# Side-chain swaps in a ferredoxin minibinder

The target is a 2Fe-2S ferredoxin from Pseudomonadota.

Target sequence: MTRIVFRTPQGTDRECEAGIGESLMAVARNHAIHGIEAECGGALSCGTCHVYLTAPASAVLPAPSEAESSMLEVVAAERRSDSRLACQIAITPDLSGLFVEIPATQF

Starting binder: SKRKVIKKYERKLRIHKRVFIETTVKPYVKGELSESEFNHEKAAFEHKAEHLILNMLRELEALN

Predicted starting complex, target first:
């Protein structure tokens, strides 16, 4: 239902259909998107699902929780103002067309 | 400086541990995670912590 575009670290754009209520991390894993390790299954403990989300679709998301914000300080790649952890983002219809840039490294 | 690199990664490790406690350890103690789920998250936490240390060592070597 919801269309998501991932830009891999290699610069390849992958368009995926995502189910409402899936996490962005699960969408990436289910479509074999390179560069999101998703090692921890979504509990924030690993910080290996770091992505950059491009406006305007990202503007409808709630701000990161305190725990997510803290983990964004320990991600391997540079933290940017558009940084999020994909495990913390649930797919909604409002996110259709979301562009997700994957950082060069998760470790 | 090397001292600055060490302090940076000490802070990152401290934050990482705090988040693990809040998001994984406390829910497990409350019965909100199975033992299998907890062990999976713990292994992921340890793997990331190991890489934080490796990245610190890499930055220290770059200063030589």
């Amino acid at each position: 239902m919801t269309r998501i575009v991932f830009r891999t670290p290699q610069g390849t754009d992958r368009e995926c259909e995502a189910g409402i209520g899936e996490s962005l991390m699960a969408v990436a894993r289910n479509h074999a998107i390179h560069g999101i390790e998703a090692e921890c299954g979504g509990a924030l403990s690993c910080g290996t699902c770091h992505v950059y989300l491009t406006a305007p679709a990202s503007a409808v998301l709630p701000a990161p929780s305190e725990a997510e914000s803290s983990m964004l300080e320990v991600v391997a790649a540079e933290r940017r103002s558009d940084s999020r952890l994909a495990c913390q983002i649930a797919i909604t219809p409002d996110l259709s067309g979301l562009f997700v840039e994957i950082p060069a490294t998760q470790f | 400086s090397k001292r600055k690199v060490i302090k940076k990664y000490e802070r990152k490790l401290r934050i990482h541990k705090r988040v693990f406690i809040e998001t994984t350890v406390k829910p497990y103690v409350k019965g909100e995670l199975s033992e299998s789920e907890f062990n999976h998250e713990k292994a992921a936490f340890e793997h990331k912590a190991e890489h934080l240390i490796l990245n610190m060592l890499r930055e220290l070597e770059a200063l030589n």

Nothing here is measured: every structure and every effect on binding is a model's prediction.

## p.His47Phe and p.His51Phe

Problem: In the binder's second helix, His47 hydrogen-bonds to target Glu39, and both histidines touch target Phe107. True or false: with both swapped for phenylalanine, predicted binding falls below that of the starting design.

Solution: True, and the start remains the working design. The variant cannot be placed reliably on the target, perhaps because phenylalanine cannot hydrogen-bond to Glu39.

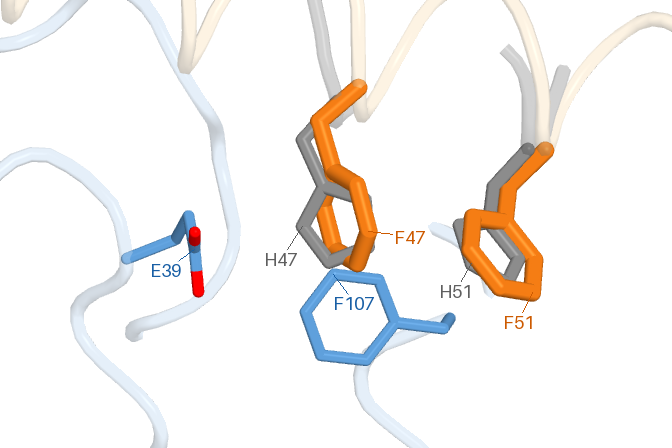
p.His47Phe and p.His51Phe beside target Glu39 and Phe107, with old side chains gray, new ones orange and target residues blue. In every panel, a dashed line is a polar contact in that particular model; the text counts only contacts that most of the models share.

## p.Ile15Met and p.Val19Ile

Problem: In the first helix, Ile15 rests against target Ser70, Glu73 and Val74, and Val19 against target Met71. How would binding shift with methionine at 15 and isoleucine at 19?

Solution: It is predicted to weaken, so neither stays. No trustworthy complex emerges, leaving no contacts to explain the loss.

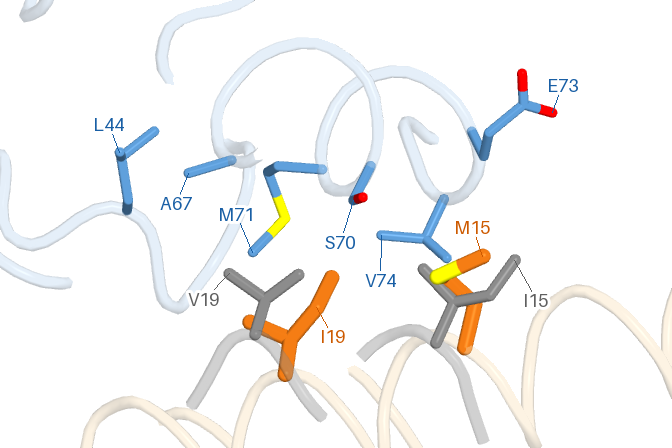
p.Ile15Met and p.Val19Ile near target Ser70, Met71, Glu73 and Val74.

## p.Glu41Ile

Problem: Binder Glu41, in the second helix, touches target Cys40 and Ala43 and hydrogen-bonds to target Ser45. Indicate the direction of any binding change with isoleucine here.

Solution: Upward: predicted binding improves, and this becomes the working design. Ile41 touches only Ala43. Sheltering a charge against this loop may cost more than its hydrogen bonds repay.

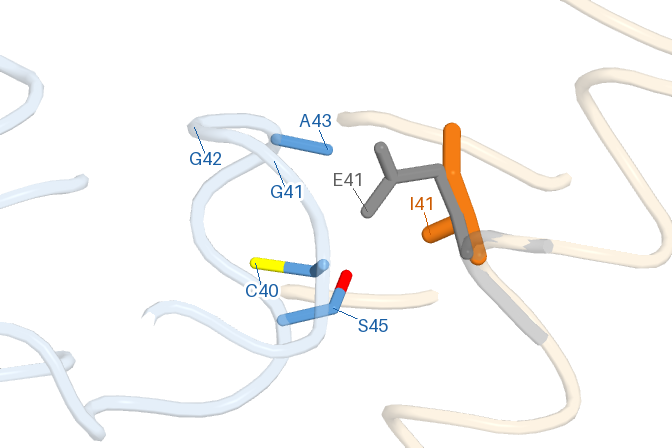
p.Glu41Ile beside target Cys40, Ala43 and Ser45.

## p.His16Phe and p.Phe45His

Problem: Binder His16 touches target Met71 and hydrogen-bonds to the backbone of target Ser45, a residue that binder Phe45 only grazes. Should exchanging these rings count as a gain of binding?

Solution: Yes, a gain is predicted, and both are kept. Phe16 contacts target Ser45, Cys46, Met71 and Val74, while His45 takes over bonding to the Ser45 backbone. The pair plausibly fills a greasy patch while still satisfying that backbone.

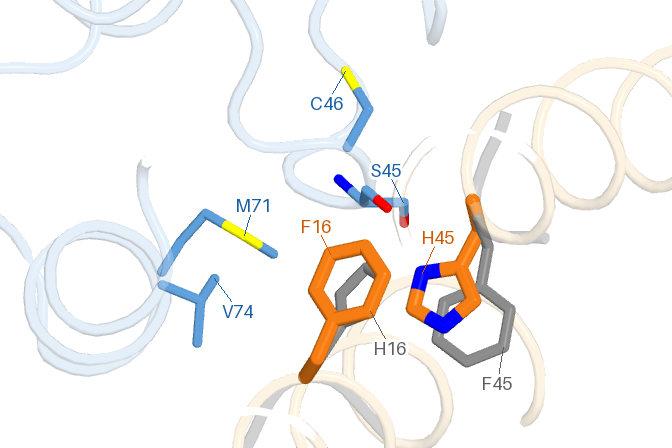
p.His16Phe and p.Phe45His around target Ser45, Cys46, Met71 and Val74.

## p.Arg18Asn and p.His51Phe

Problem: Binder Arg18 now hydrogen-bonds to target Ser70, and His51 touches target Phe107. Would you expect asparagine at 18 and phenylalanine at 51 to keep, gain or lose binding?

Solution: Keep it, by prediction; the working design stands. Asn18 makes no lasting contact and Phe51 still meets Phe107. The Ser70 bond looks dispensable, and suspicion for the earlier double-phenylalanine loss shifts toward position 47.

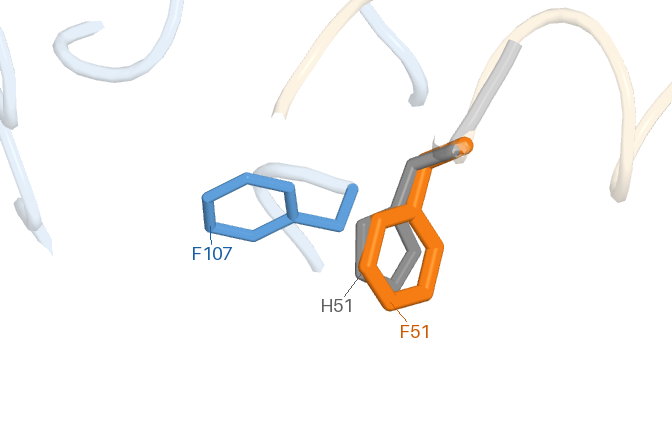
p.His51Phe beside target Phe107.

## p.His40Phe

Problem: Binder His40 hydrogen-bonds to the backbone of target Glu39. True or false: with phenylalanine here, the binder no longer binds as well.

Solution: False; predicted binding is about equal, and the swap is set aside. Phe40 lies against target Glu39 and Cys40, apparently trading a hydrogen bond for packing of similar worth.

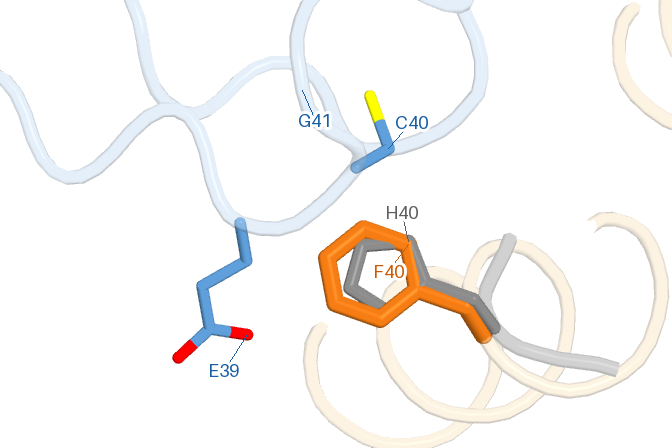
p.His40Phe beside target Glu39 and Cys40.

## p.Phe16Met and p.Phe20Gln

Problem: Binder Phe16 spans target Ser45, Cys46, Met71 and Val74, while Phe20 brushes Ser45. How would binding shift with methionine at 16 and glutamine at 20?

Solution: It is predicted to weaken, so both are dropped. Met16 reaches only Met71 and Val74, and Gln20 holds no contact. Losing ring coverage of the Ser45 loop may be responsible.

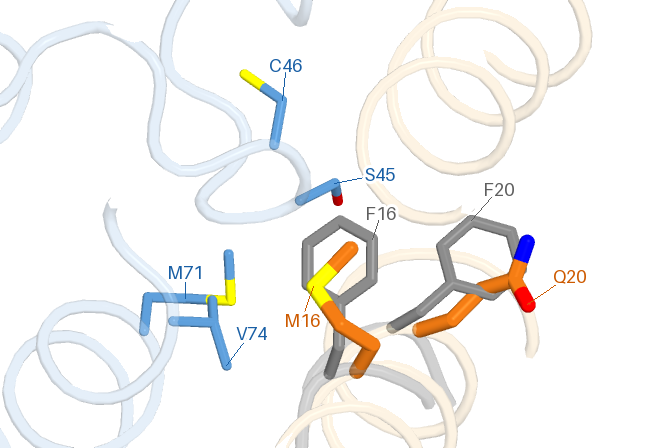
p.Phe16Met and p.Phe20Gln near target Ser45, Cys46, Met71 and Val74.

## p.Lys12Arg

Problem: Binder Lys12 hydrogen-bonds to the backbone of target Glu73 and touches Val74. Which way does binding move with arginine?

Solution: Neither way appreciably, as modelled, so lysine stays. Arg12 makes the same contacts, suggesting that either long, positive side chain serves.

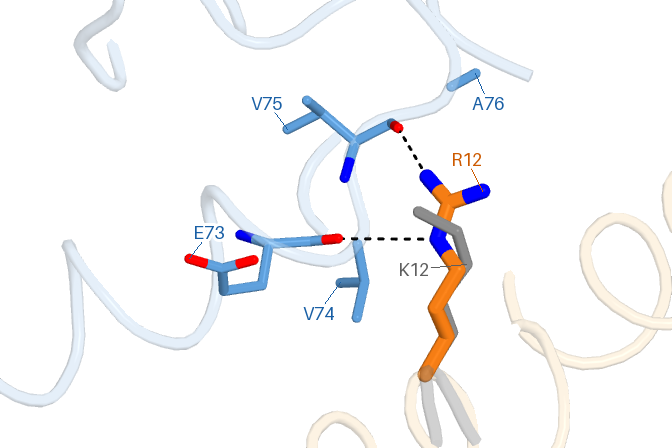
p.Lys12Arg beside target Glu73 and Val74.

## p.Ile15Gln and p.Lys48Met

Problem: Binder Ile15 covers target Ser70, Glu73 and Val74; Lys48 touches target Cys46 and hydrogen-bonds to the Gly47 and Gln106 backbones. Is glutamine at 15 with methionine at 48 a gain-of-binding variant?

Solution: No, the predicted loss is large, and both are discarded. Gln15 only skims its neighbours, while Met48 touches Cys46 and Phe107 without those hydrogen bonds. Either the poorer packing or the missing amine could matter.

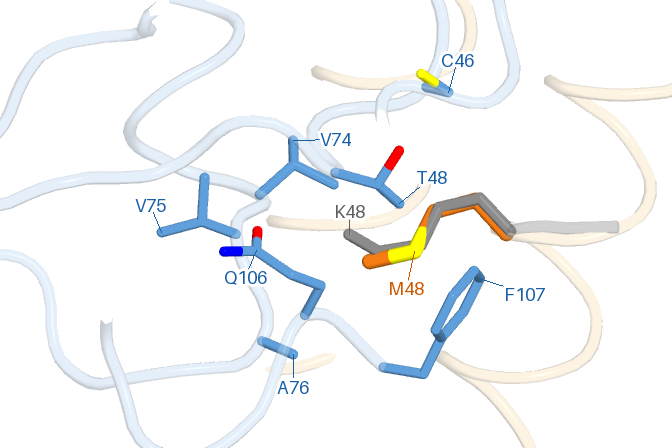
p.Lys48Met among target Cys46, Gln106 and Phe107.

## p.Phe16Tyr and p.Val19Asn

Problem: Binder Phe16 and Val19 both contact target Met71, with the ring also covering Ser45, Cys46 and Val74. Should tyrosine at 16 and asparagine at 19 keep, gain or lose binding?

Solution: A loss is predicted, so neither stays. Tyr16 bonds to the target's Ser45 backbone, but binder His45 stops doing so. Asn19 still touches Met71, where a polar amide may be unwelcome.

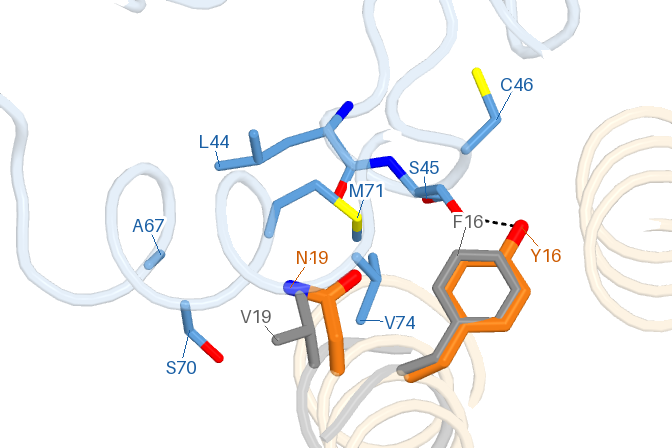
p.Phe16Tyr and p.Val19Asn near target Ser45, Cys46, Met71 and Val74.

## p.Thr23Val and p.His40Phe

Problem: Binder Thr23 touches target Leu44 and hydrogen-bonds to its backbone and to Ser45; His40 bonds to target Glu39's backbone. True or false: valine at 23 with phenylalanine at 40 binds less well than the working design.

Solution: False; predicted binding improves, and both are adopted. Val23 rests against Leu44, and Phe40 against Glu39 and Cys40. Since p.His40Phe alone was neutral, valine probably supplies the gain, alone or in combination, by offering leucine a nonpolar partner of threonine's shape.

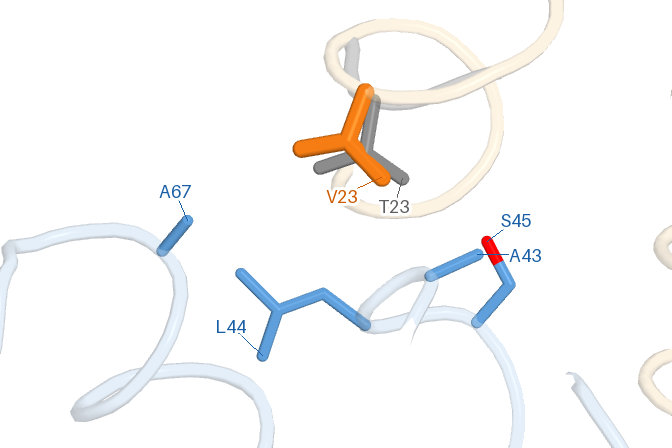
p.Thr23Val beside target Leu44 and Ser45.

## p.Lys7Glu and p.Glu50Arg

Problem: Neither binder Lys7 nor Glu50 keeps in touch with the target. How would binding shift if both charges were reversed?

Solution: Predicted binding holds about level, and the working design stands. The replacements also lack lasting contacts, which probably explains the indifference.

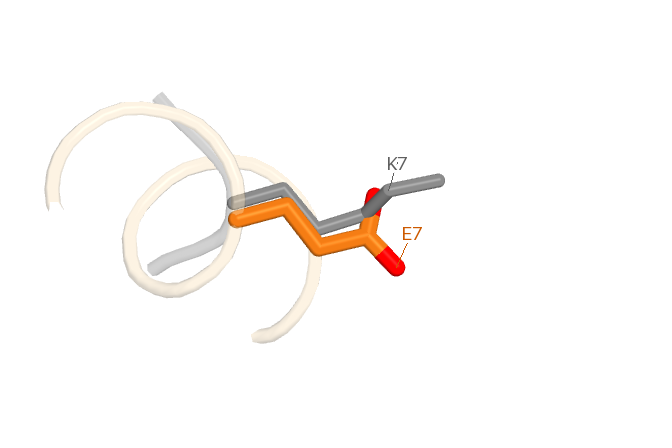
p.Lys7Glu, with no target residue close enough to draw.

## p.Phe16His and p.His45Phe

Problem: Binder Phe16 covers the target patch around Met71, and His45 bonds to target Ser45's backbone. Indicate the direction of any binding change on restoring the original rings.

Solution: Steeply downward, by prediction, so the reversal is rejected. No dependable bound arrangement is found. This supports the earlier exchange without separating its halves.

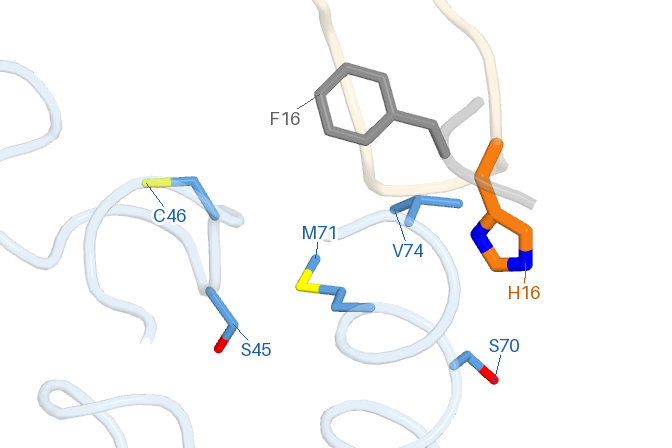
p.Phe16His among target Ser45, Cys46, Met71 and Val74.

## p.Phe16Tyr and p.Lys48Arg

Problem: Binder Phe16 and Lys48 both touch target Cys46, and the lysine bonds to the target's Gly47 and Gln106 backbones. Does tyrosine at 16 with arginine at 48 gain binding?

Solution: No, the prediction is neutral, and neither is kept. Tyr16 retains the patch and bonds to Ser45's backbone, while Arg48 bonds to the Cys46 and Val74 backbones instead. Tyrosine seems tolerable, pointing to Asn19 in the earlier loss, though the surrounding sequence differs.

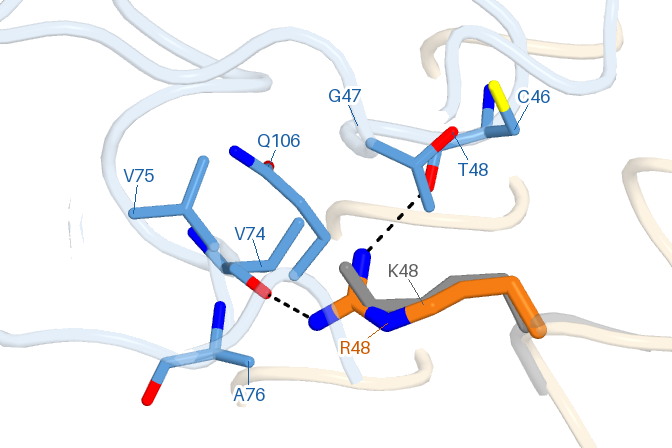
p.Lys48Arg among target Cys46, Gly47, Val74 and Gln106.

## p.Arg18Met and p.Val23Leu

Problem: Binder Arg18 now just brushes target Ser70, and Val23 meets target Leu44. Would you expect methionine at 18 and leucine at 23 to keep, gain or lose binding?

Solution: Lose it, the model predicts, so both are dropped. Met18 makes no lasting contact. Leu23 still meets Leu44, but binder His45 and Lys48 each lose a backbone hydrogen bond, perhaps because the bulkier leucine shifts the fit.

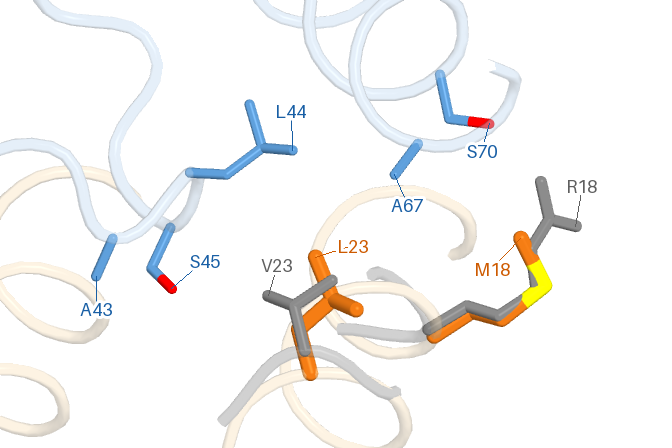
p.Arg18Met and p.Val23Leu near target Leu44, Ser45 and Ser70.

## p.Lys12Leu and p.Val19Met

Problem: Binder Lys12 bonds to target Glu73's backbone, and Val19 touches target Met71. True or false: leucine at 12 with methionine at 19 binds less well.

Solution: True, by a wide predicted margin, and neither stays. The complex is too uncertain to read, though leucine's side chain cannot hydrogen-bond and methionine may crowd Met71.

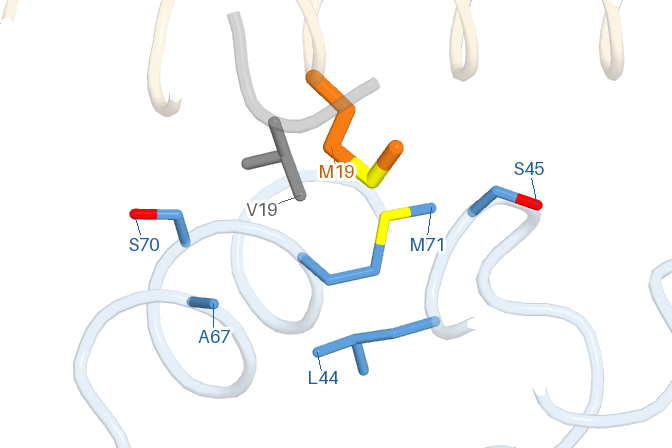
p.Val19Met near target Leu44 and Met71.

## p.Val19Ala and p.Val23Thr

Problem: Binder Val19 and Val23 lie against target Met71 and Leu44, respectively. How would binding shift with alanine at 19 and threonine at 23?

Solution: It is predicted to weaken, so both valines stay. Ala19 hardly reaches Leu44 or Met71, and Thr23 bonds to Ser45 and the Ala43 backbone. Those bonds apparently cannot replace the lost nonpolar packing.

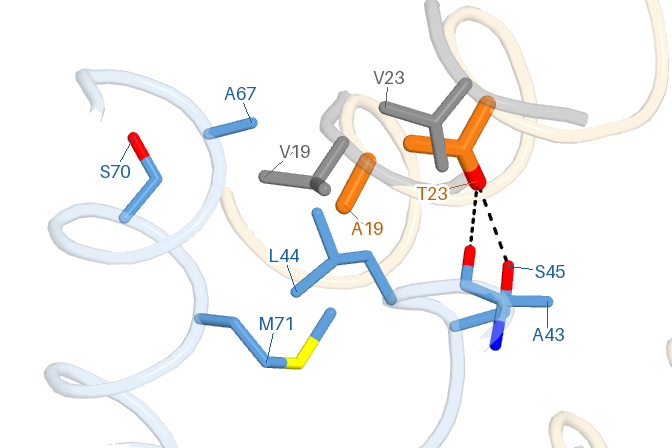
p.Val19Ala and p.Val23Thr near target Ala43, Leu44, Ser45 and Met71.

## What this ferredoxin wants from a binder

The best design carries p.His16Phe, p.Thr23Val, p.His40Phe, p.Glu41Ile and p.Phe45His. It is predicted to bind far better than the start, with a confidently modelled interface.

Final binder: SKRKVIKKYERKLRIFKRVFIEVTVKPYVKGELSESEFNFIKAAHEHKAEHLILNMLRELEALN

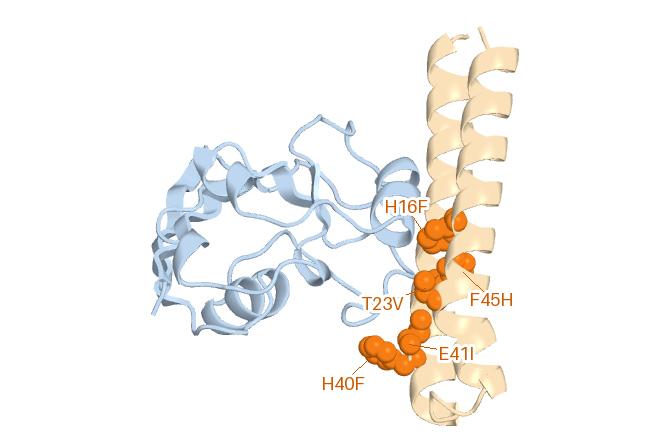
The final complex, with the target pale blue, the binder pale orange and side chains that differ from the start as orange spheres.

The predictions favor a nonpolar centre. The binder's first helix offers an aromatic ring at 16 to target Cys46, Met71 and Val74, flanked by Ile15 and by valines at 19 and 23 against target Met71 and Leu44. On the second helix, isoleucine at 41 suits target Ala43 better than glutamate, while 40 and 51 appear to accept histidine or phenylalanine.

Around that centre, the predictions favor polar partners: Arg11 in a salt bridge with target Glu73, lysine or arginine at 12 and 48 for the target's backbone, His45 for target Ser45 and His47 for target Glu39. Binder positions 7, 18 and 50 seem to matter little.

They argue against removing the hydrogen-bonding side chains at 12, 47 or 48, and against changing size or adding polarity at 15, 19 or 23. These warnings come from paired swaps, so the blame on any single position remains an inference.